# Fitting a minibinder to a glucosyltransferase surface

This site on zeaxanthin glucosyltransferase from *Aureliella helgolandensis* poses a mixed chemical problem. Its helices expose greasy side chains that need covering, while nearby loops present polar groups that need partners if they are buried. Every structure and binding effect here is computed, not measured.

Target sequence: MQCSALPTHQVRKLLLKHFGLVCPATTGHLNTILPLGKELRNRRHQVTLYGKLDAEKAVADAELGYVAIGEIEFPVGSMTTVLKNLGQLQGRAALAYTVQLFNENASVFLRDGPEVLRRTGVDGLIVDQATPEAGSVADYLGIPFVNLCSAVLLNRDDLVPSPFTSWKYNPSLFGLSK

Starting binder, 69 residues: MSERVFEELEEFIDYLREEVKKGLSAEQAINAISMFLKSKGVEDPEIIYVNNTIYVKDSKGRVLSLSRD

The two are predicted to dock like this:
Amino acid sequence: MQCSALPTHQVRKLLLKHFGLVCPATTGHLNTILPLGKELRNRRHQVTLYGKLDAEKAVADAELGYVAIGEIEFPVGSMTTVLKNLGQLQGRAALAYTVQLFNENASVFLRDGPEVLRRTGVDGLIVDQATPEAGSVADYLGIPFVNLCSAVLLNRDDLVPSPFTSWKYNPSLFGLSK
Amino acid sequence: MSERVFEELEEFIDYLREEVKKGLSAEQAINAISMFLKSKGVEDPEIIYVNNTIYVKDSKGRVLSLSRD
């Protein structure tokens, strides 16, 4: 990503954008991404979180836009049910349940995400790396995106997000490359 | 965490290691560990990611680790 050529303050007024946020509908991930969204909103950008119904209250409390994805597959309370079911499992069964959940979440976002993002006019995405399927949708639509590693934010204080310009995924920034 | 939960986590991580070798991302693995522990009543697990290795630490100082390699 190269952003050193950003224009003067006059062109900055013309660059107000609609940022989409995508993350798991859990307190830890929401607490990491929502403050970033609020900062973008404070800078007069439009900000919308795209996610499951269980995220809606937290997004509304942050005074950000919200669009539901997977309302049929993931009704209110679905995350509580997931944790209850997972708690009854161990070993291979617990892993299989978790992988199946990740696959189901990804399938729904791949199915519905493109039309929803296109219809709502999203200019760029901030994608929690626990939901990598949103990055794939962004690539499909030709929308720039940045990956956010919420685990790094929880455990290290040396993570500094790049400035908000046109971003692309860079796996070396997140320690995932081999 | 209890001895039982620690043993169950150790077993879960053994299976999770195979999924990481197949391409599961570090962030997905961290999320899986976090969800597993929360499902067992551990609300604030200490998970650390350093030098491409995930470390999970319990309150007694025991450590389990997971790396892609």
């Amino acid at each position: 990503m190269q952003c050193s050529a950003l224009p003067t303050h006059q062109v900055r007024k013309l660059l107000l954008k609609h940022f989409g946020l995508v993350c798991p509908a859990t307190t830890g991930h929401l607490n990491t991404i929502l403050p970033l969204g609020k900062e973008l909103r404070n800078r007069r950008h439009q900000v919308t979180l795209y996610g499951k119904l269980d995220a809606e209250k937290a997004v509304a409390d942050a005074e950000l836009g919200y669009v539901a994805i997977g309302e049929i597959e993931f009704p209110v309370g679905s995350m509580t049910t997931v944790l209850k079911n997972l708690g009854q499992l161990q070993g291979r069964a617990a892993l299989a349940y978790t992988v199946q959940l990740f696959n189901e979440n990804a399938s729904v976002f791949l199915r519905d995400g493109p039309e929803v993002l296109r219809r709502t006019g999203v200019d760029g995405l901030i994608v929690d790396q626990a939901t990598p399927e949103a990055g794939s949708v962004a690539d499909y639509l030709g929308i720039p995106f940045v990956n956010l590693c919420s685990a790094v934010l929880l455990n290290r204080d040396d993570l500094v997000p790049s400035p908000f310009t046109s971003w692309k995924y860079n796996p070396s920034l997140f320690g995932l490359s081999k | 965490m209890s001895e039982r939960v620690f043993e169950e986590l150790e077993e879960f991580i053994d299976y999770l290691r195979e999924e990481v070798k197949k391409g599961l991302s570090a962030e997905q693995a961290i999320n899986a560990i976090s969800m597993f522990l929360k499902s067992k009543g551990v609300e604030d697990p200490e998970i650390i990611y350093v030098n491409n290795t995930i470390y999970v630490k319990d309150s007694k100082g025991r450590v389990l680790s997971l790396s892609r390699d």

Replacements are always in the 69-residue binder, and each design is compared with the current lead, initially the starting sequence.

## The second helix and its neighbors

We begin with asparagine 31 to tryptophan, methionine 35 to lysine and aspartate 69 to glutamine. Asn31 rests on target Phe102 and Ala130, Met35 on target Leu86 and Leu101, and Asp69 has no consistent partner. The predicted loss is large, and the binder cannot be placed reliably. Burying lysine among leucines is a plausible cause, though tryptophan's bulk may contribute.

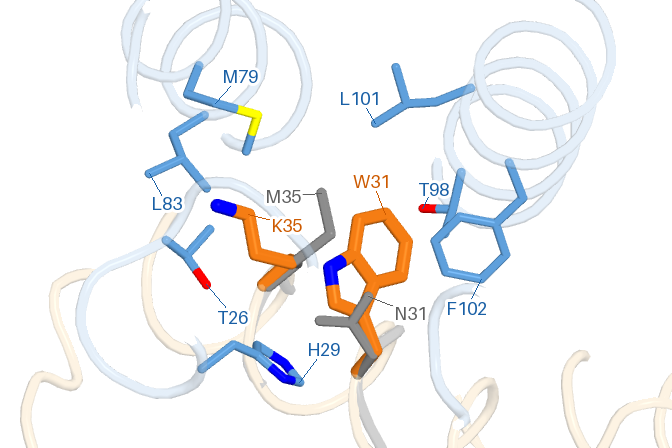
Asparagine 31 to tryptophan and methionine 35 to lysine, overlaid on the earlier pose near target Leu101 and Phe102, with old side chains gray, new ones orange and target residues blue. In every panel, a dashed line is a polar contact in that particular model; the text goes by what most predictions agree on, which may be fewer bonds.

Next come glutamate 11 to glutamine, isoleucine 30 to glutamine and lysine 40 to alanine. Glu11 touches target Gly91, Ile30 touches target Ala151, and Lys40 hydrogen-bonds to the target backbone at Gly87 and Leu89. This design ranks far worse, with no trustworthy pose. Alanine cannot make lysine's bonds, which may explain part of the loss.

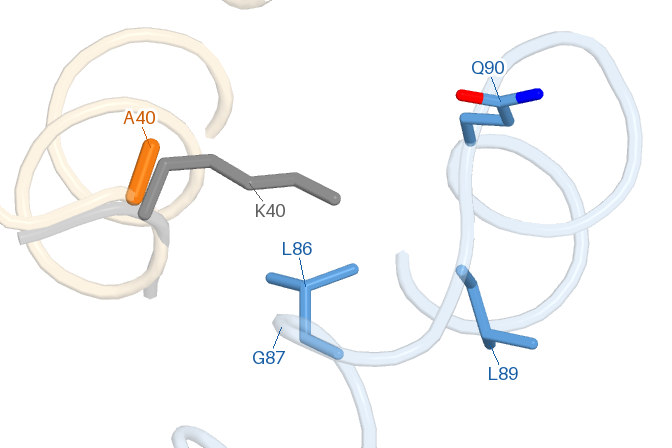
Lysine 40 to alanine, overlaid on the earlier pose beside target Gly87 and Leu89.

Glutamate 27 to isoleucine alters a contact with target Gln129 and Cys149, while lysine 40 to arginine revisits the backbone site. Predicted binding is essentially unchanged. In a shifted pose, Ile27 meets target Gln129 and Phe164, and Arg40 bonds to the target backbone at Leu86 and Leu89, apparently doing lysine's job.

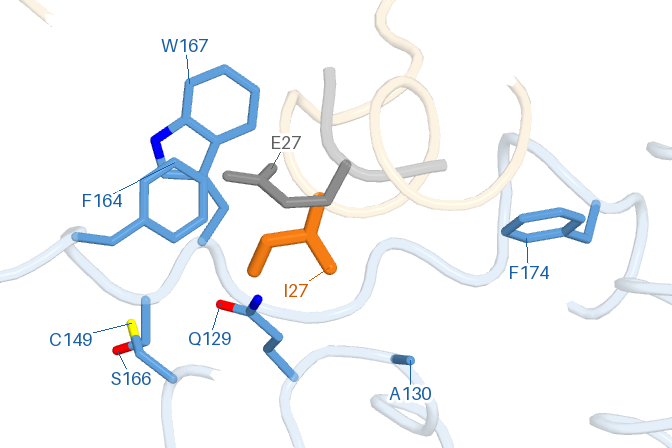
Glutamate 27 to isoleucine, near target Gln129, Cys149 and Phe164.

Glutamate 8 to threonine is paired with serine 39 to leucine. Glu8 lies against target Gln90, and Ser39 against target Leu83 and Leu86. Affinity is expected to fall sharply, and no dependable pose emerges. Despite its greasy neighbors, position 39 may lack room for leucine.

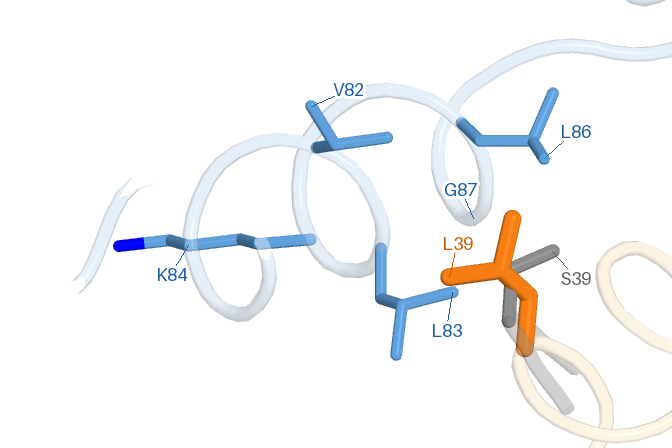
Serine 39 to leucine, overlaid on the earlier pose by target Leu83 and Leu86.

## Around target Phe102

Leucine 24 to methionine accompanies glutamine 28 to leucine. Leu24 grazes target Phe102, and Gln28 sits on target Pro132. The result is a predicted gain, and this design becomes the current lead. The binder shifts, bringing Leu28 onto target Phe102 and Ala130, while Met24 only brushes target Val99. Nonpolar cover for the aromatic ring is the likelier benefit.

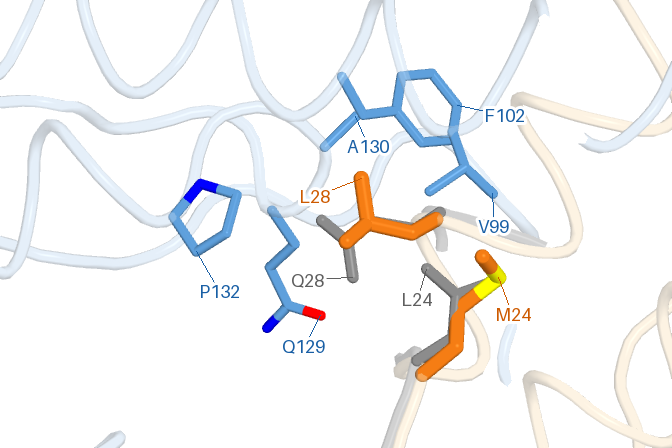
Glutamine 28 to leucine and leucine 24 to methionine, near target Val99, Phe102 and Ala130.

On that background come asparagine 31 to tyrosine, lysine 38 to glutamine and proline 45 to alanine. Asn31 still touches target Phe102 and Ala130, Lys38 skims target Leu83, and Pro45 has no regular contact. Predicted binding is improved, and all three are carried forward.

The pose shifts again. Tyr31 lies among target Pro24, Leu101, Phe102 and Ala130 and hydrogen-bonds to target Asn105. Gln38 bonds to target Thr26 and the Gly28 backbone. Ala45, which has the amide hydrogen that proline lacks, pairs backbone to backbone with target Leu154. Any of these could contribute.

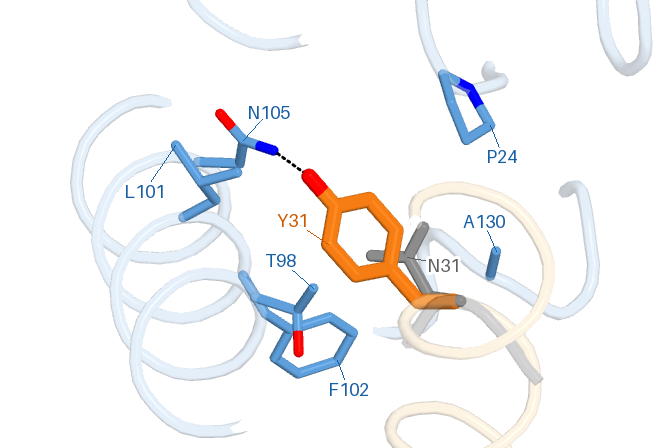
Asparagine 31 to tyrosine, with the old binder overlaid on the new pose near target Pro24, Phe102 and Asn105.

## The first helix and the flanking contacts

Glutamate 8 to glutamine and glutamate 43 to aspartate change residues that respectively touch target Gln90 and hydrogen-bond to target Asn155. The design ranks level with the current lead, which stays. Both partners are retained, suggesting that similar polar side chains serve equally well.

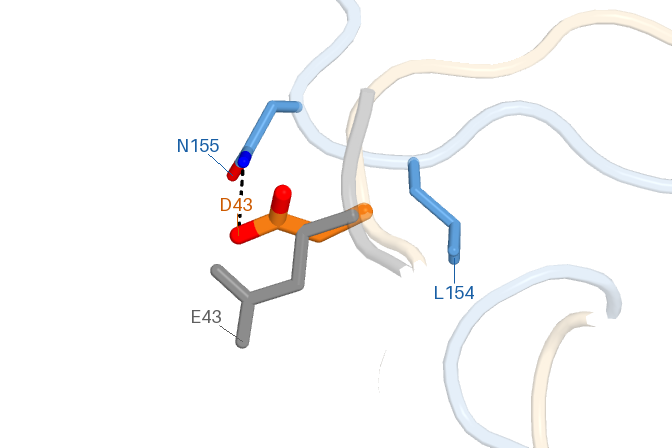
Glutamate 43 to aspartate, beside target Leu154 and Asn155.

Phenylalanine 12 to leucine and leucine 37 to valine shrink residues lying on target Ala94 and Leu95, and on target Leu154, respectively. No real change in affinity is predicted. Leu12 keeps only target Leu95 and Val37 loses its partner, but new contacts, including binder Tyr31 with target Thr98, may compensate.

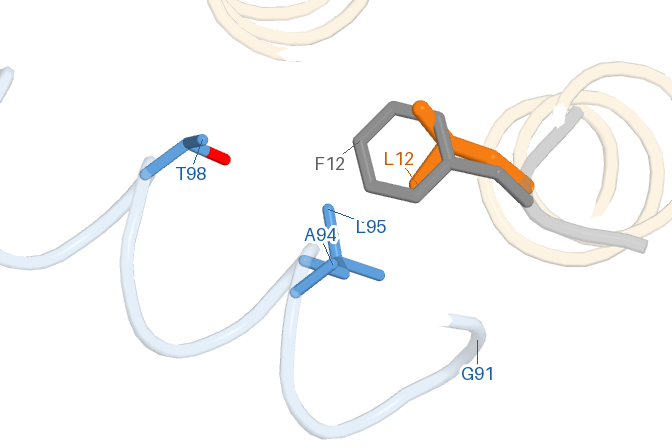
Phenylalanine 12 to leucine, near target Ala94 and Leu95.

Leucine 28 to valine comes with phenylalanine 36 to leucine. Leu28 now covers target Val99 and Phe102, and Phe36 meets target Ala94. Predicted binding holds steady. Val28 keeps target Phe102, while Leu36 makes only glancing contact, so some trimming seems tolerable.

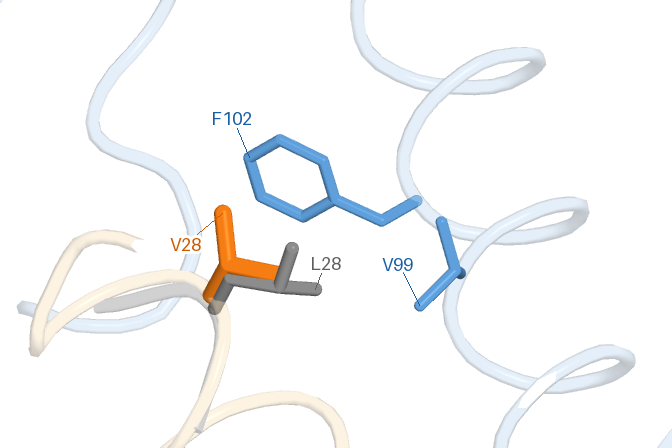
Leucine 28 to valine, facing target Val99 and Phe102.

The next design combines tyrosine 15 to leucine, tyrosine 31 to phenylalanine and glutamate 43 to aspartate. Tyr15 lies on target Gly91 and Arg92, Tyr31 bonds to target Asn105, and Glu43 to target Asn155. It ranks about the same and is not adopted. Leu15 keeps its partners, and Asp43 loosens its hold. Phe31 loses the hydrogen bond but still covers target Leu101, Phe102 and Ala130, suggesting that the ring matters more than the hydroxyl.

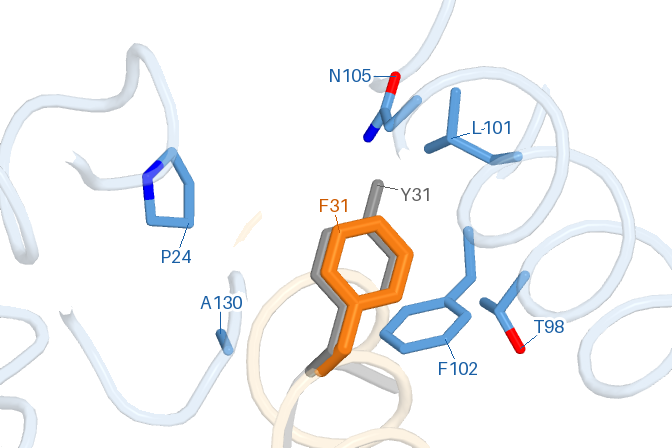
Tyrosine 31 to phenylalanine, among target Leu101, Phe102 and Asn105.

## The patch at target Val99 and Phe102

Leucine 28 to phenylalanine, at target Val99 and Phe102, is combined with glutamate 43 to methionine, at target Asn155. The pair is expected to reduce affinity. Phe28 adds target Thr98, but binder Ala32 loses that contact and Met43 finds no stable partner. Crowding or the missing hydrogen bond could be responsible.

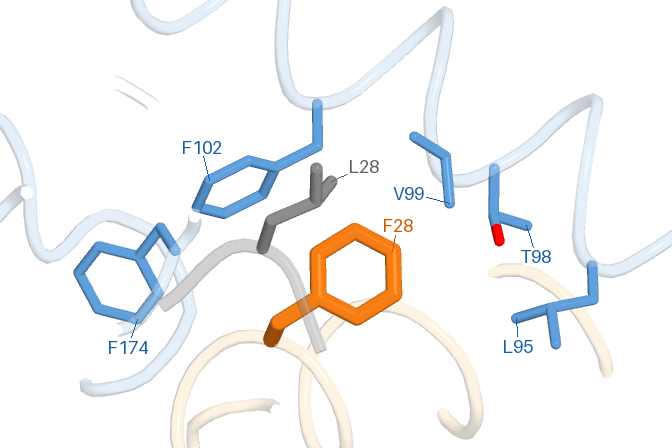
Leucine 28 to phenylalanine, near target Thr98, Val99 and Phe102.

Leucine 28 to glutamate and tyrosine 31 to valine alter both residues covering target Phe102. Predicted binding is reduced. The binder shifts, leaving Glu28 on target Ala130 and Val31 on target His29 and Phe102. A charge and a small side chain probably cover this greasy patch poorly.

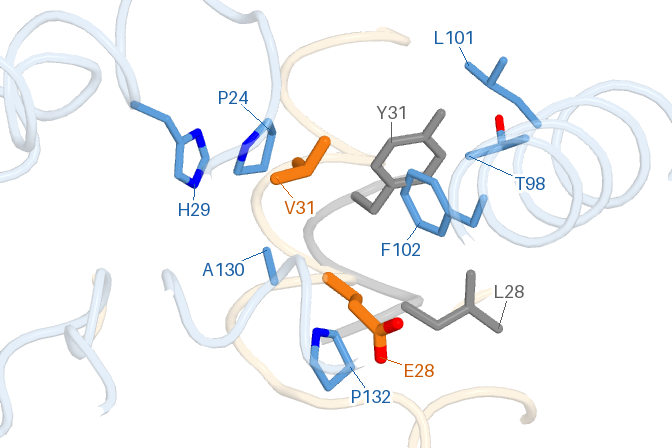
Tyrosine 31 to valine and leucine 28 to glutamate, around target His29, Phe102 and Ala130.

The same positions take leucine 28 to lysine and tyrosine 31 to tryptophan, along with glutamine 38 to asparagine at the target Thr26 and Gly28 site. This design ranks worse. In an altered pose, Lys28 lies on target Phe102 and Ala130, Trp31 reaches target Thr26 and His29 without bonding to Asn105, and Asn38 merely touches target Leu83. Charge, bulk and lost hydrogen bonds are all candidate causes.

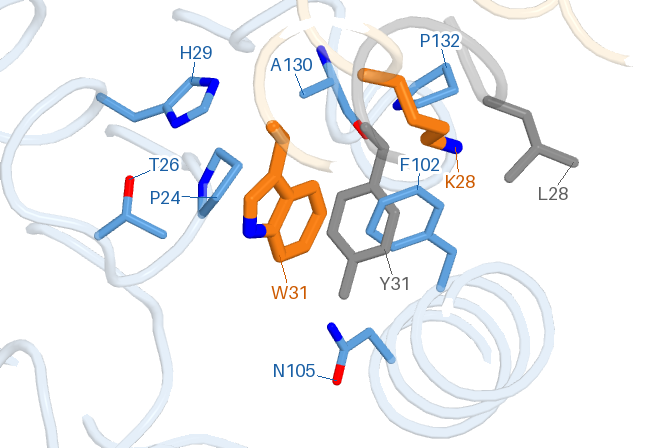
Tyrosine 31 to tryptophan and leucine 28 to lysine, near target Thr26, His29 and Phe102.

Leucine 16 to isoleucine, at target Leu95, joins another leucine 28 to phenylalanine, at target Val99 and Phe102. A loss is predicted. Ile16 scarcely reaches its partner, and although Phe28 again adds target Thr98, binder Leu37 and Gln38 leave target Leu154. Both Phe28 designs fare worse, hinting that the ring is too large, though it is never tested alone.

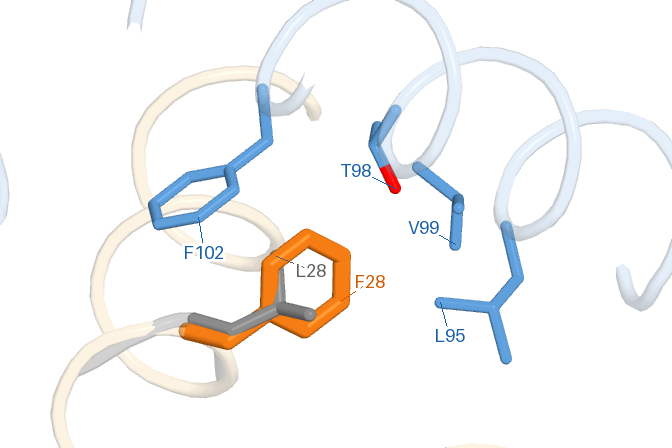
Leucine 28 to phenylalanine, with target Leu95, Thr98, Val99 and Phe102.

## Near target Gln129 and Pro132

Glutamate 8 to asparagine, glutamate 27 to leucine and alanine 45 to leucine arrive together. Glu8 touches target Gln90, Glu27 meets target Gln129 and Pro132, and Ala45 pairs with the backbone of target Leu154. Predicted affinity drops. Asn8 hardly reaches its partner, Leu27 meets target Pro132 and Phe174, and Leu45 trades its backbone bond for contact with target Val152. Since isoleucine was tolerated at 27 earlier, disturbed strand pairing seems the likelier cause.

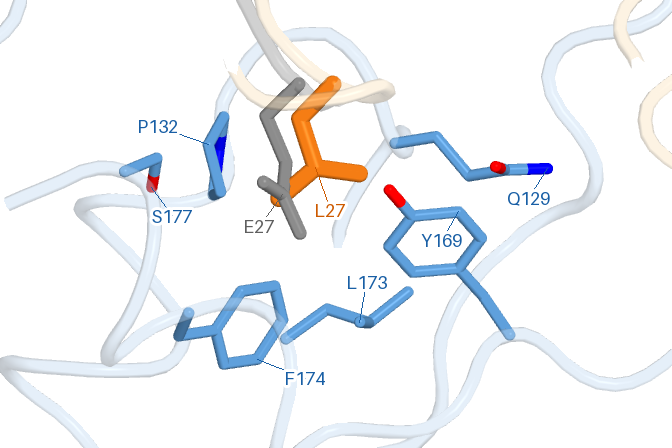
Glutamate 27 to leucine, near target Gln129, Pro132 and Phe174.

Leucine 16 to tyrosine is tried with glutamate 27 to arginine, where the old residues touch target Leu95, and target Gln129 and Pro132, respectively. The predicted loss is large. Both keep their partners, so local contacts do not explain it. Elsewhere, binder Glu11 and Phe36 lose contacts and Lys40 loses its bond to target Leu89, perhaps because added bulk disturbs the fit.

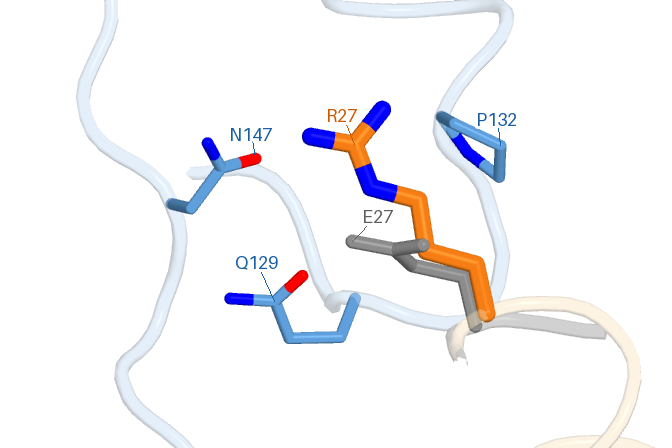
Glutamate 27 to arginine, beside target Gln129 and Pro132.

## What this target asks of a binder

The best design carries Met24, Leu28, Tyr31, Gln38 and Ala45. It ranks better than the start, and its interface is predicted with confidence.

Final sequence: MSERVFEELEEFIDYLREEVKKGMSAELAIYAISMFLQSKGVEDAEIIYVNNTIYVKDSKGRVLSLSRD

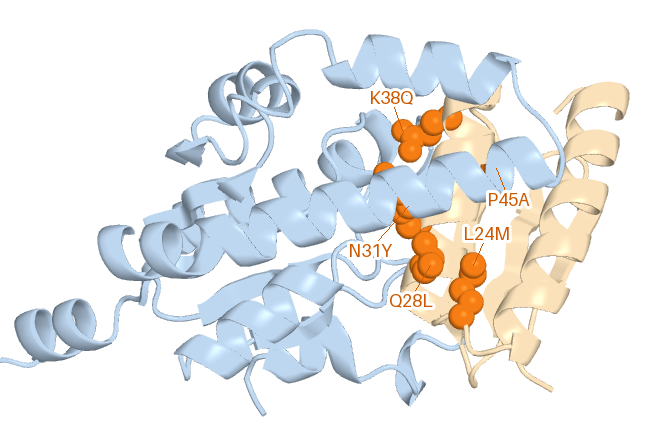
The final complex, with the target pale blue, the binder pale orange and side chains that differ from the start as orange spheres.

The predictions favor a medium aliphatic residue at binder position 28 and tyrosine or phenylalanine at 31, together covering target Phe102. Around them, they favor glutamine at 38 for target Thr26 and Gly28, lysine or arginine at 40 for the backbone around target Leu89, an acidic residue at 43 near target Asn155, and alanine at 45 for pairing with target Leu154. Positions 12, 15, 36 and 37 appear to accept smaller nonpolar residues.

They disfavor designs with charge at 28, lysine at 35, alanine at 40, or added bulk at 16, 28, 39 or 45, as well as tryptophan at 31 and arginine at 27. Because replacements always came in groups, these position-by-position preferences remain inferences.